# Fitting a nanobody to an SseB family protein

The nanobody covers a mixed surface on its target, an SseB family protein from a Gammaproteobacteria bacterium. Strands carrying leucine, threonine and aspartate lie beside a helix and loops that display phenylalanine, glycine and proline. Nothing here is measured: all structures and effects on binding are computed predictions.

Target sequence: MSTENSIDLNELLNQAHQGELEVDAFMSQFLQTQIFMPVTDPKDSDDSAPIGFQKSDKAVPLTLDTGEGFQVMILFSDPQQSKAFLQGFPEYTGGFIAEVPWMLERLGEGMGFSLNPNNENGIDFDPETVRQLLTLHQKQSQQS

Starting nanobody, numbered sequentially rather than by an antibody scheme: EVQLVESGGGLVQAGGSLRLSCVASGILSDRKALAWYRQPPGNERDWVATIYRDKKYNADSVKGRFTVSRDNAKNTLYLQMNSLEPEDTATYYCWDYIRKIWGQGTLVTVSS

In silico complex, binder last:
């Protein structure tokens, strides 16, 4: 029995992976979840905030070039999901839990994100899908 | 079409050196994260080294002996392997973290 109002993102991703959830239902529920964002110390990063995300003196997110003309921010449903991936990125030792809408609003123009890369339930979001999520979020906020 | 093609494997005596290459058909950039993995006979693939921006990361088992590098103008990732040991015997693979593609692999056999 669930003890909170929040949606379990791991279960949501598993349902989507198994084809048990319509895309519109997934997007609507996803906006109500939280993600883990790996970060590194600004002193250890050569990233000059090219992604529109405002850096703090202690938080630089992991971003990768897709080779398709845009970059993605690397995100996970929880810290445990990140362990295998971050083995190859040892400087990314920190992170925070953030609300999905908060993350979307700070994502740079023309960026996507990759959620749970290298995990079987992972989903990649291109910039067009990010715009769709932002539009849906604005619509839901106006209706409340 | 995007592909990764490894080369440079072969038979080498313990204590020897080899240089592996991985040629990508697409354009490399400093934010393109690429890695070397290896698969010893009968085992799962193990992470060896990653290059991302100006940073190079190595697994503890190869630290000080292997060096990853790249030449973006040639679309090539390299793995310089020194002081080779029989335990380094494996098929070595290049890995693209975002496209989630492997090359075909190149076999390295280190004899004692």
């Amino acid at each position: 029995m669930s003890t909170e109002n929040s949606i379990d993102l791991n279960e949501l991703l598993n349902q989507a992976h198994q084809g048990e959830l319509e895309v519109d239902a997934f997007m609507s529920q996803f906006l109500q979840t939280q993600i883990f964002m790996p970060v590194t110390d600004p002193k250890d990063s050569d990233d000059s905030a090219p992604i529109g995300f405002q850096k703090s003196d202690k938080a630089v997110p992991l971003t990768l070039d897709t080779g398709e003309g845009f970059q993605v921010m690397i995100l996970f449903s929880d810290p445990q999901q990140s362990k295998a991936f971050l083995q190859g990125f040892p400087e990314y030792t920190g992170g925070f839990i953030a609300e999905v809408p908060w993350m979307l609003e700070r994502l740079g123009e023309g960026m996507g994100f990759s959620l749970n890369p290298n995990n079987e339930n992972g989903i990649d979001f291109d910039p067009e899908t990010v715009r769709q999520l932002l539009t849906l979020h604005q619509k839901q906020s106006q209706q409340s | 079409e995007v592909q990764l093609v490894e080369s440079g494997g072969g038979l080498v005596q313990a204590g020897g050196s080899l240089r592996l290459s991985c040629v990508a058909s697409g354009i490399l950039s400093d934010r393109k994260a690429l890695a070397w993995y290896r698969q010893p006979p009968g085992n799962e693939r193990d992470w060896v080294a990653t290059i991302y921006r100006d940073k190079k990361y190595n697994a503890d088992s190869v630290k000080g002996r292997f060096t990853v590098s790249r030449d973006n103008a040639k679309n090539t990732l390299y793995l310089q392997m020194n002081s080779l040991e029989p335990e380094d015997t494996a098929t070595y693979y290049c890995w693209d973290y975002i496209r989630k593609i492997w090359g075909q692999g190149t076999l390295v056999t280190v004899s004692s």

Each variant makes one replacement in the best design so far, which at first is the starting nanobody.

## R31Y

Compare the R31Y variant with the starting design: which binds the target more tightly?

Prediction: Neither; they look equivalent, and R31 stays. In CDR1, the arginine hydrogen bonds to target T63 and rests against D65. Tyrosine gives up the T63 bond and adds contact with target Q71. Both residues make a backbone-to-backbone hydrogen bond with D65, which needs no particular side chain and may explain the tolerance.

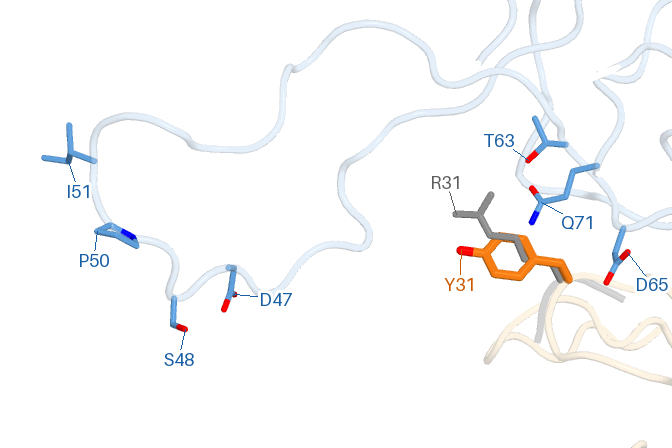
R31Y near target T63, D65 and Q71, with the old side chain gray, the new one orange and target residues blue. Each close-up shows one of several predicted models, with close polar atoms joined by dashes; only those that persist from model to model count as bonds in the text.

## Y97F

What does Y97F do to the strength of the complex?

Prediction: It weakens the complex, so Y97 is kept. This CDR3 tyrosine lies against target F85 and F89. Phenylalanine lacks only the hydroxyl group and meets the same rings, so the contacts do not explain the loss.

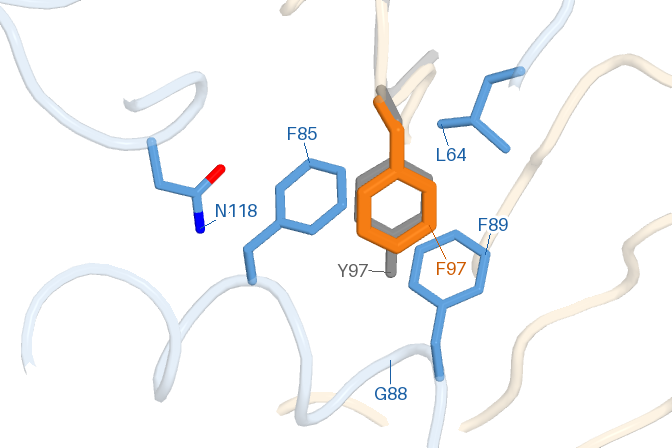
Y97F beside target F85, F89 and N118.

## K32Y

What happens to the interaction with the target after K32Y?

Prediction: It tightens, and K32Y is carried forward. The CDR1 lysine only grazes target D65, T66 and G67, whereas tyrosine settles against G67. Glycine leaves its backbone exposed, which probably suits a flat ring better than a flexible, charged chain. The gain comes even though binder R31 loses its backbone bond to target D65, and binder Y52 its contact with target F89.

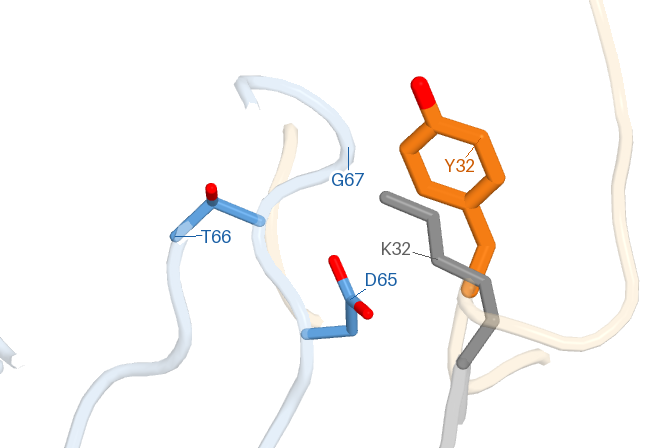
K32Y with target D65, T66 and G67.

## K100F

Consider K100F. Does it raise, lower or preserve binding?

Prediction: It lowers binding sharply, and K100 stays. This CDR3 lysine lies along target P117 and forms a salt bridge with D124. Phenylalanine has no charge to offer the aspartate, a likely reason for the loss, though the variant cannot be placed reliably enough to read its contacts.

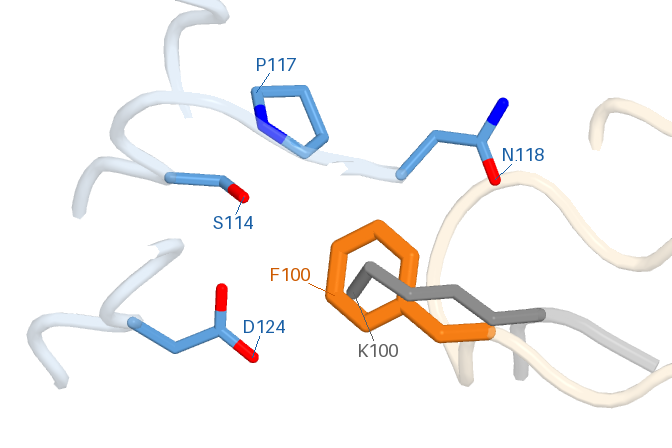
K100F near target P117 and D124.

## Y57W

Which binds more tightly, the Y57W variant or the best design so far?

Prediction: The best design so far does, so Y57W is dropped. In CDR2, Y57 touches target P90 and E91 and hydrogen bonds to E91. Tryptophan keeps both neighbours and reaches target F89, but loses the hydrogen bond. Extra ring surface apparently brings no net benefit here.

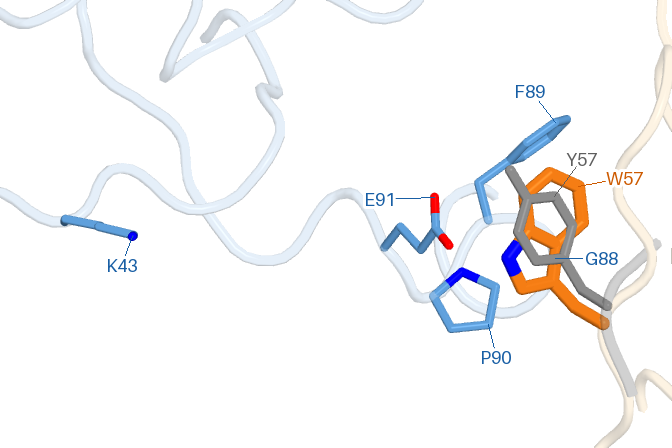
Y57W beside target F89, P90 and E91.

## Y97Q

How does Y97Q affect the strength of the complex?

Prediction: It weakens the complex greatly, and Y97 remains. Glutamine puts a flexible, polar amide where a ring meets target F85 and F89. Its own contacts are uncertain because the modelled arrangement is unreliable, but the loss of aromatic packing is a plausible cause.

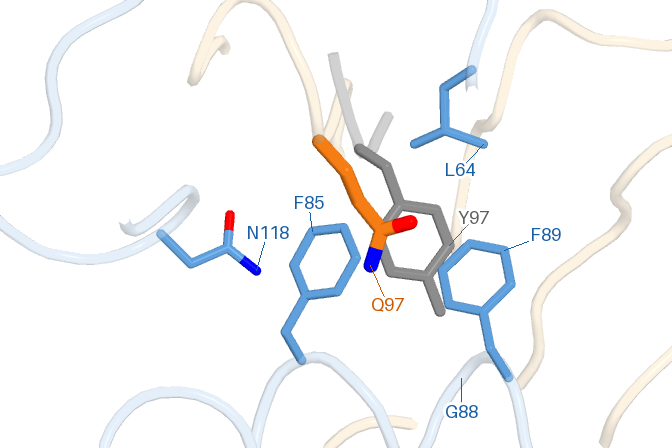
Y97Q with target L64, F85 and F89.

## Y57T

What does Y57T do to the interaction with the target?

Prediction: It tightens the interaction, and Y57T joins K32Y. Threonine still touches target P90 but lets go of E91. Elsewhere, binder S29 gains a hydrogen bond to target D65, and binder R31 bonds to target T63 and the D65 backbone. Binder T50 loses its hydrogen bond to target G88, while binder R53 and K55 lose salt bridges to target D65 and E91, respectively. The smaller side chain may let the nanobody sit differently, though no single contact accounts for the gain.

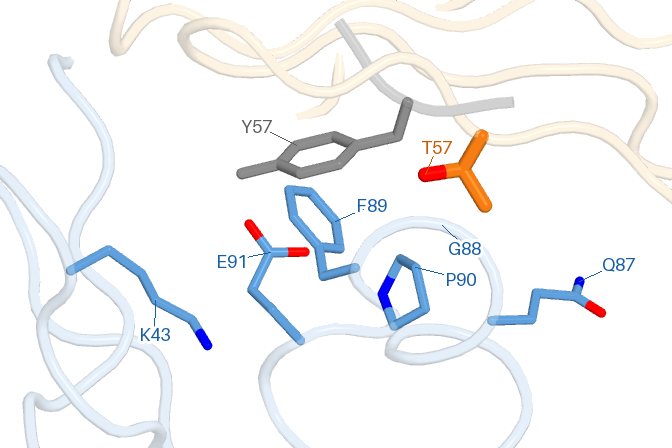
Y57T near target G88, P90 and E91.

## K100F in the T57 design

With T57 in place, does K100F raise, lower or preserve binding?

Prediction: It again lowers binding sharply and is discarded. The lysine still meets target P117 and pairs with D124, while the phenylalanine variant has no trustworthy placement. The change in CDR2 seems to leave the need for this lysine intact.

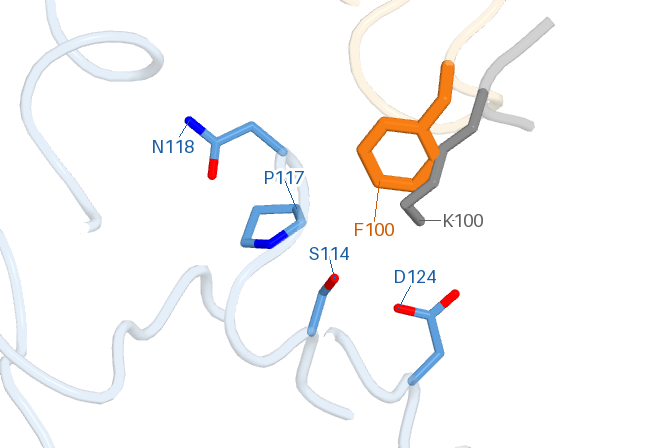
K100F with target S114, P117, N118 and D124.

## R31K

Set the R31K variant beside the best design so far: which holds the target more tightly?

Prediction: They look about equal, so R31 is retained. Lysine loses the hydrogen bond to target T63 and forms a salt bridge with D47, perhaps an even trade. The backbone bond with target D65 persists, as it does with tyrosine at this position.

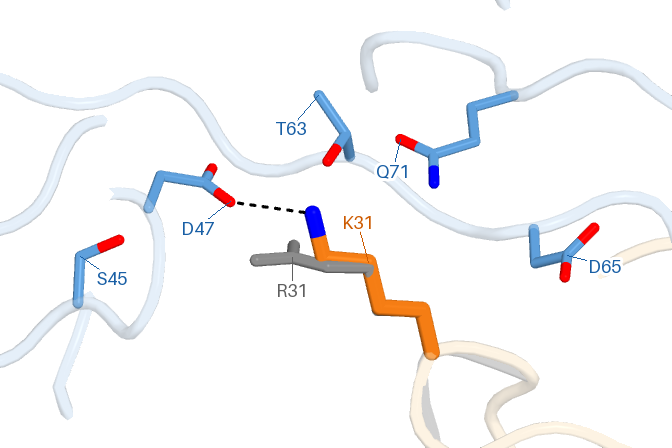
R31K among target D47, T63 and D65.

## Y52N

What does Y52N do to the strength of the complex?

Prediction: It strengthens the complex, and Y52N is carried forward with K32Y and Y57T. The CDR2 tyrosine contacts target L62, L64, F89 and Y92 and hydrogen bonds to the T63 backbone. Asparagine keeps only the F89 contact, but its neighbours adjust.

Binder T50 and R53 gain hydrogen bonds to the target backbone at G88 and T63, respectively. Binder R31 trades its hydrogen bonds to target T63 and D65 for a salt bridge with D65, and binder S29 loses its bond to that aspartate. Removing the bulky ring may help the rest of CDR2 reach the target backbone.

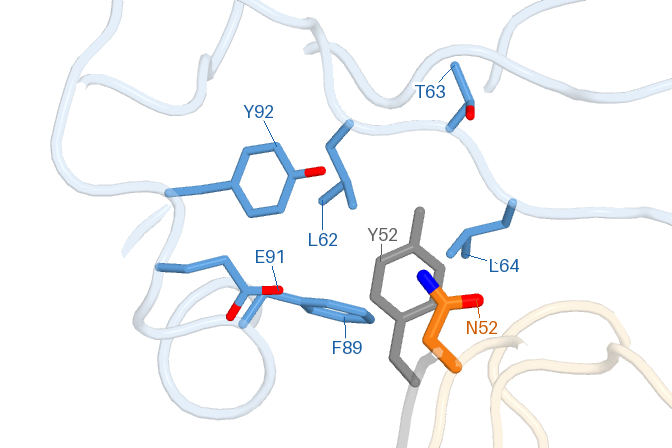
Y52N with target L62, T63, L64, F89 and Y92.

## S29Y

How does the interaction with the target respond to S29Y?

Prediction: It holds without notable change, and S29 stays. By now this CDR1 serine has no consistent contact with the target. Tyrosine reaches target G67, but binder Y32 loses its own contact there, so one ring may simply be standing in for the other.

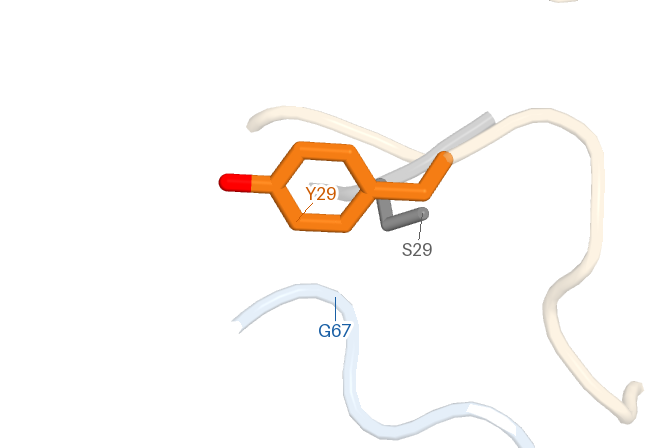
S29Y beside target G67.

## N52D

Consider N52D. Is binding raised, lowered or preserved?

Prediction: It is lowered, so N52 is kept. Asparagine rests against target F89, while the similarly sized aspartate only brushes T63, L64 and F89. Binder R53 loses a hydrogen bond to target T63 and its salt bridge with D65, although binder K55 gains a bridge to target E91. A negative charge probably sits poorly by this hydrophobic patch and may disturb the adjacent arginine.

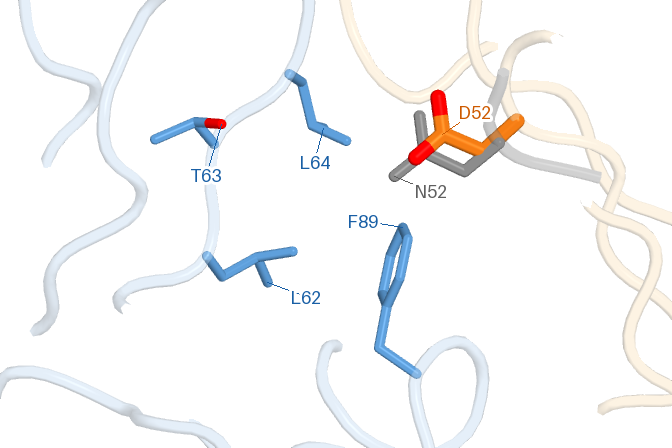
N52D near target T63, L64 and F89.

## N52R

Which binds more tightly, the N52R variant or the best design so far?

Prediction: The best design so far, by a wide margin, and it stays unchanged. Arginine keeps the contact with target F89 and adds L64, a salt bridge with D46 and a hydrogen bond to the T63 backbone. However, binder R53 loses its hydrogen bonds to T63, and binder I98 comes away from target D65. The long side chain seems to win its contacts at the expense of more useful ones.

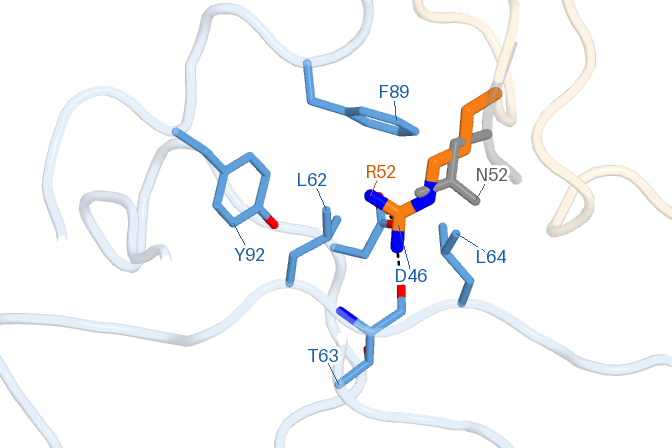
N52R with target D46, T63, L64 and F89.

## K100N

What effect does K100N have on the strength of the complex?

Prediction: It weakens the complex severely, and K100 remains. Short, neutral asparagine skims target N118, losing both the P117 contact and the D124 salt bridge. Binder I98 also leaves target D65, while binder K55 gains a bridge to target E91. Since an aromatic and a polar replacement both fare poorly, this position probably needs lysine's reach and positive charge.

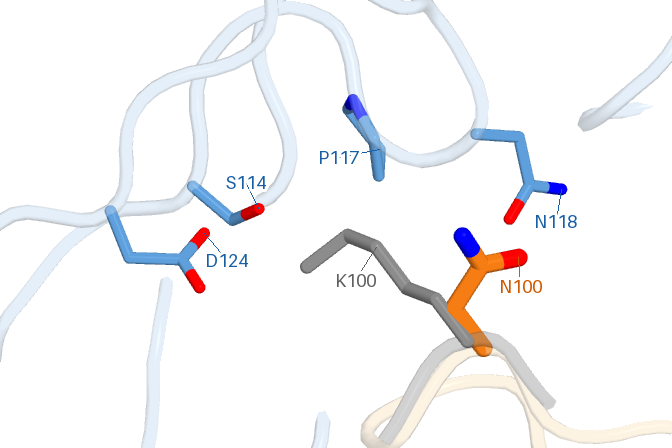
K100N beside target P117, N118 and D124.

## Y97L

What does Y97L do to the interaction with the target?

Prediction: It loosens the interaction greatly and is not kept. Leucine is hydrophobic but lacks the flat ring that tyrosine presents to target F85 and F89. The variant's placement is too uncertain to describe, but the outcome suggests that hydrophobicity alone is not enough.

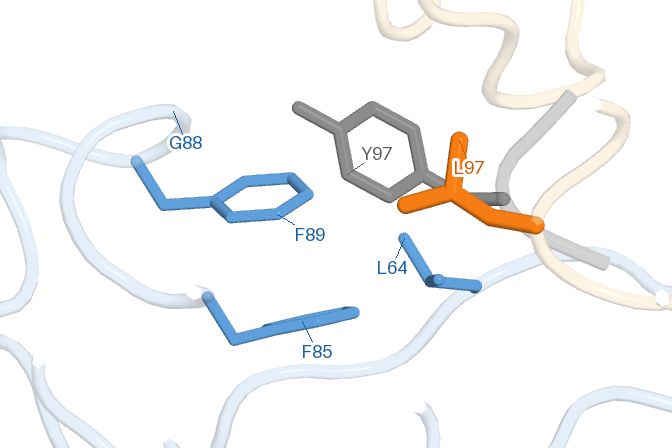
Y97L near target F85, G88 and F89.

## R53Q

Take R53Q. Does it raise, lower or preserve binding?

Prediction: It lowers binding, so R53 stays. This CDR2 arginine hydrogen bonds to target T63, at both backbone and side chain, and forms a salt bridge with D65. Glutamine makes only glancing contact with D65. It has no charge for the bridge and is probably too short to maintain the hydrogen bonds.

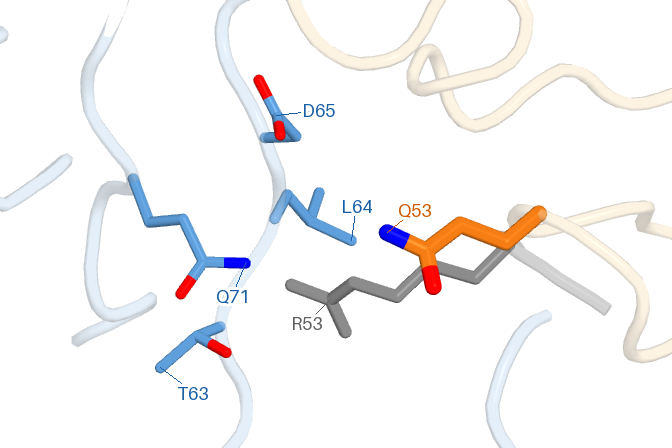
R53Q with target T63, D65 and Q71.

## Y97I

Compare the Y97I variant with the best design so far: which binds more tightly?

Prediction: The best design so far binds much more tightly, and Y97 is retained. Isoleucine still touches target F85 and F89, while neighbouring binder I98 loses contact with target D65. These contacts hardly explain so large a drop, though a branched side chain may fit the target's rings less well than a flat one.

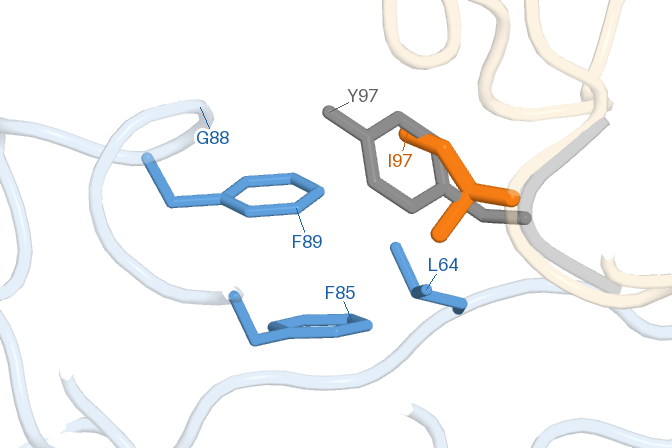
Y97I beside target L64, F85 and F89.

## What does this target want from a binder?

The best design overall combines K32Y, Y52N and Y57T. It is predicted to bind far better than the starting nanobody, and its interface is modelled with confidence.

Final sequence: EVQLVESGGGLVQAGGSLRLSCVASGILSDRYALAWYRQPPGNERDWVATINRDKKTNADSVKGRFTVSRDNAKNTLYLQMNSLEPEDTATYYCWDYIRKIWGQGTLVTVSS

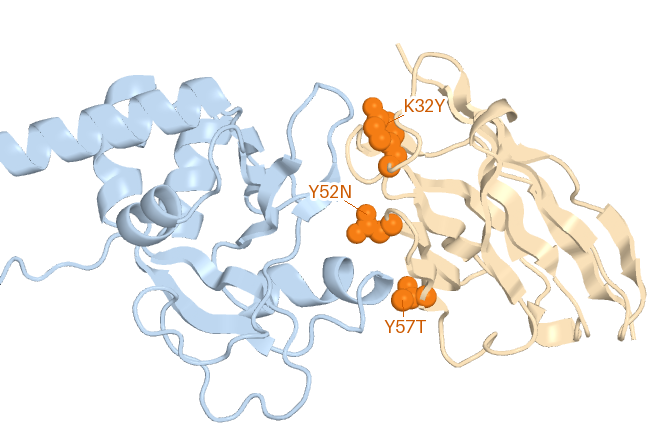
The whole final complex, with the target pale blue, the binder pale orange and side chains that differ from the start as orange spheres.

In CDR3, the predictions favor tyrosine at binder position 97, against target F85 and F89, and lysine at 100, reaching past target P117 to D124. In CDR2 they favor arginine at 53 for target T63 and D65, with compact, neutral, polar residues nearby: asparagine at 52 against target F89, and threonine at 57, which in the final model touches target P90 and hydrogen bonds to the G88 backbone.

In CDR1 they favor tyrosine at 32, lying on target T66 and G67 and bonded to the T66 backbone, while binder positions 29 and 31 tolerate the replacements tried. Binder A33, W47, T50 and I98 complete the interface, but their preferences are untested.

The predictions argue against removing the ring or even the hydroxyl at binder position 97, losing the positive charge at 53 or 100, placing either charge at 52, and using large rings at 52 or 57. At those last two positions they favor a smaller side chain even though it touches less of the target, probably because of how the rest of the binder can then settle.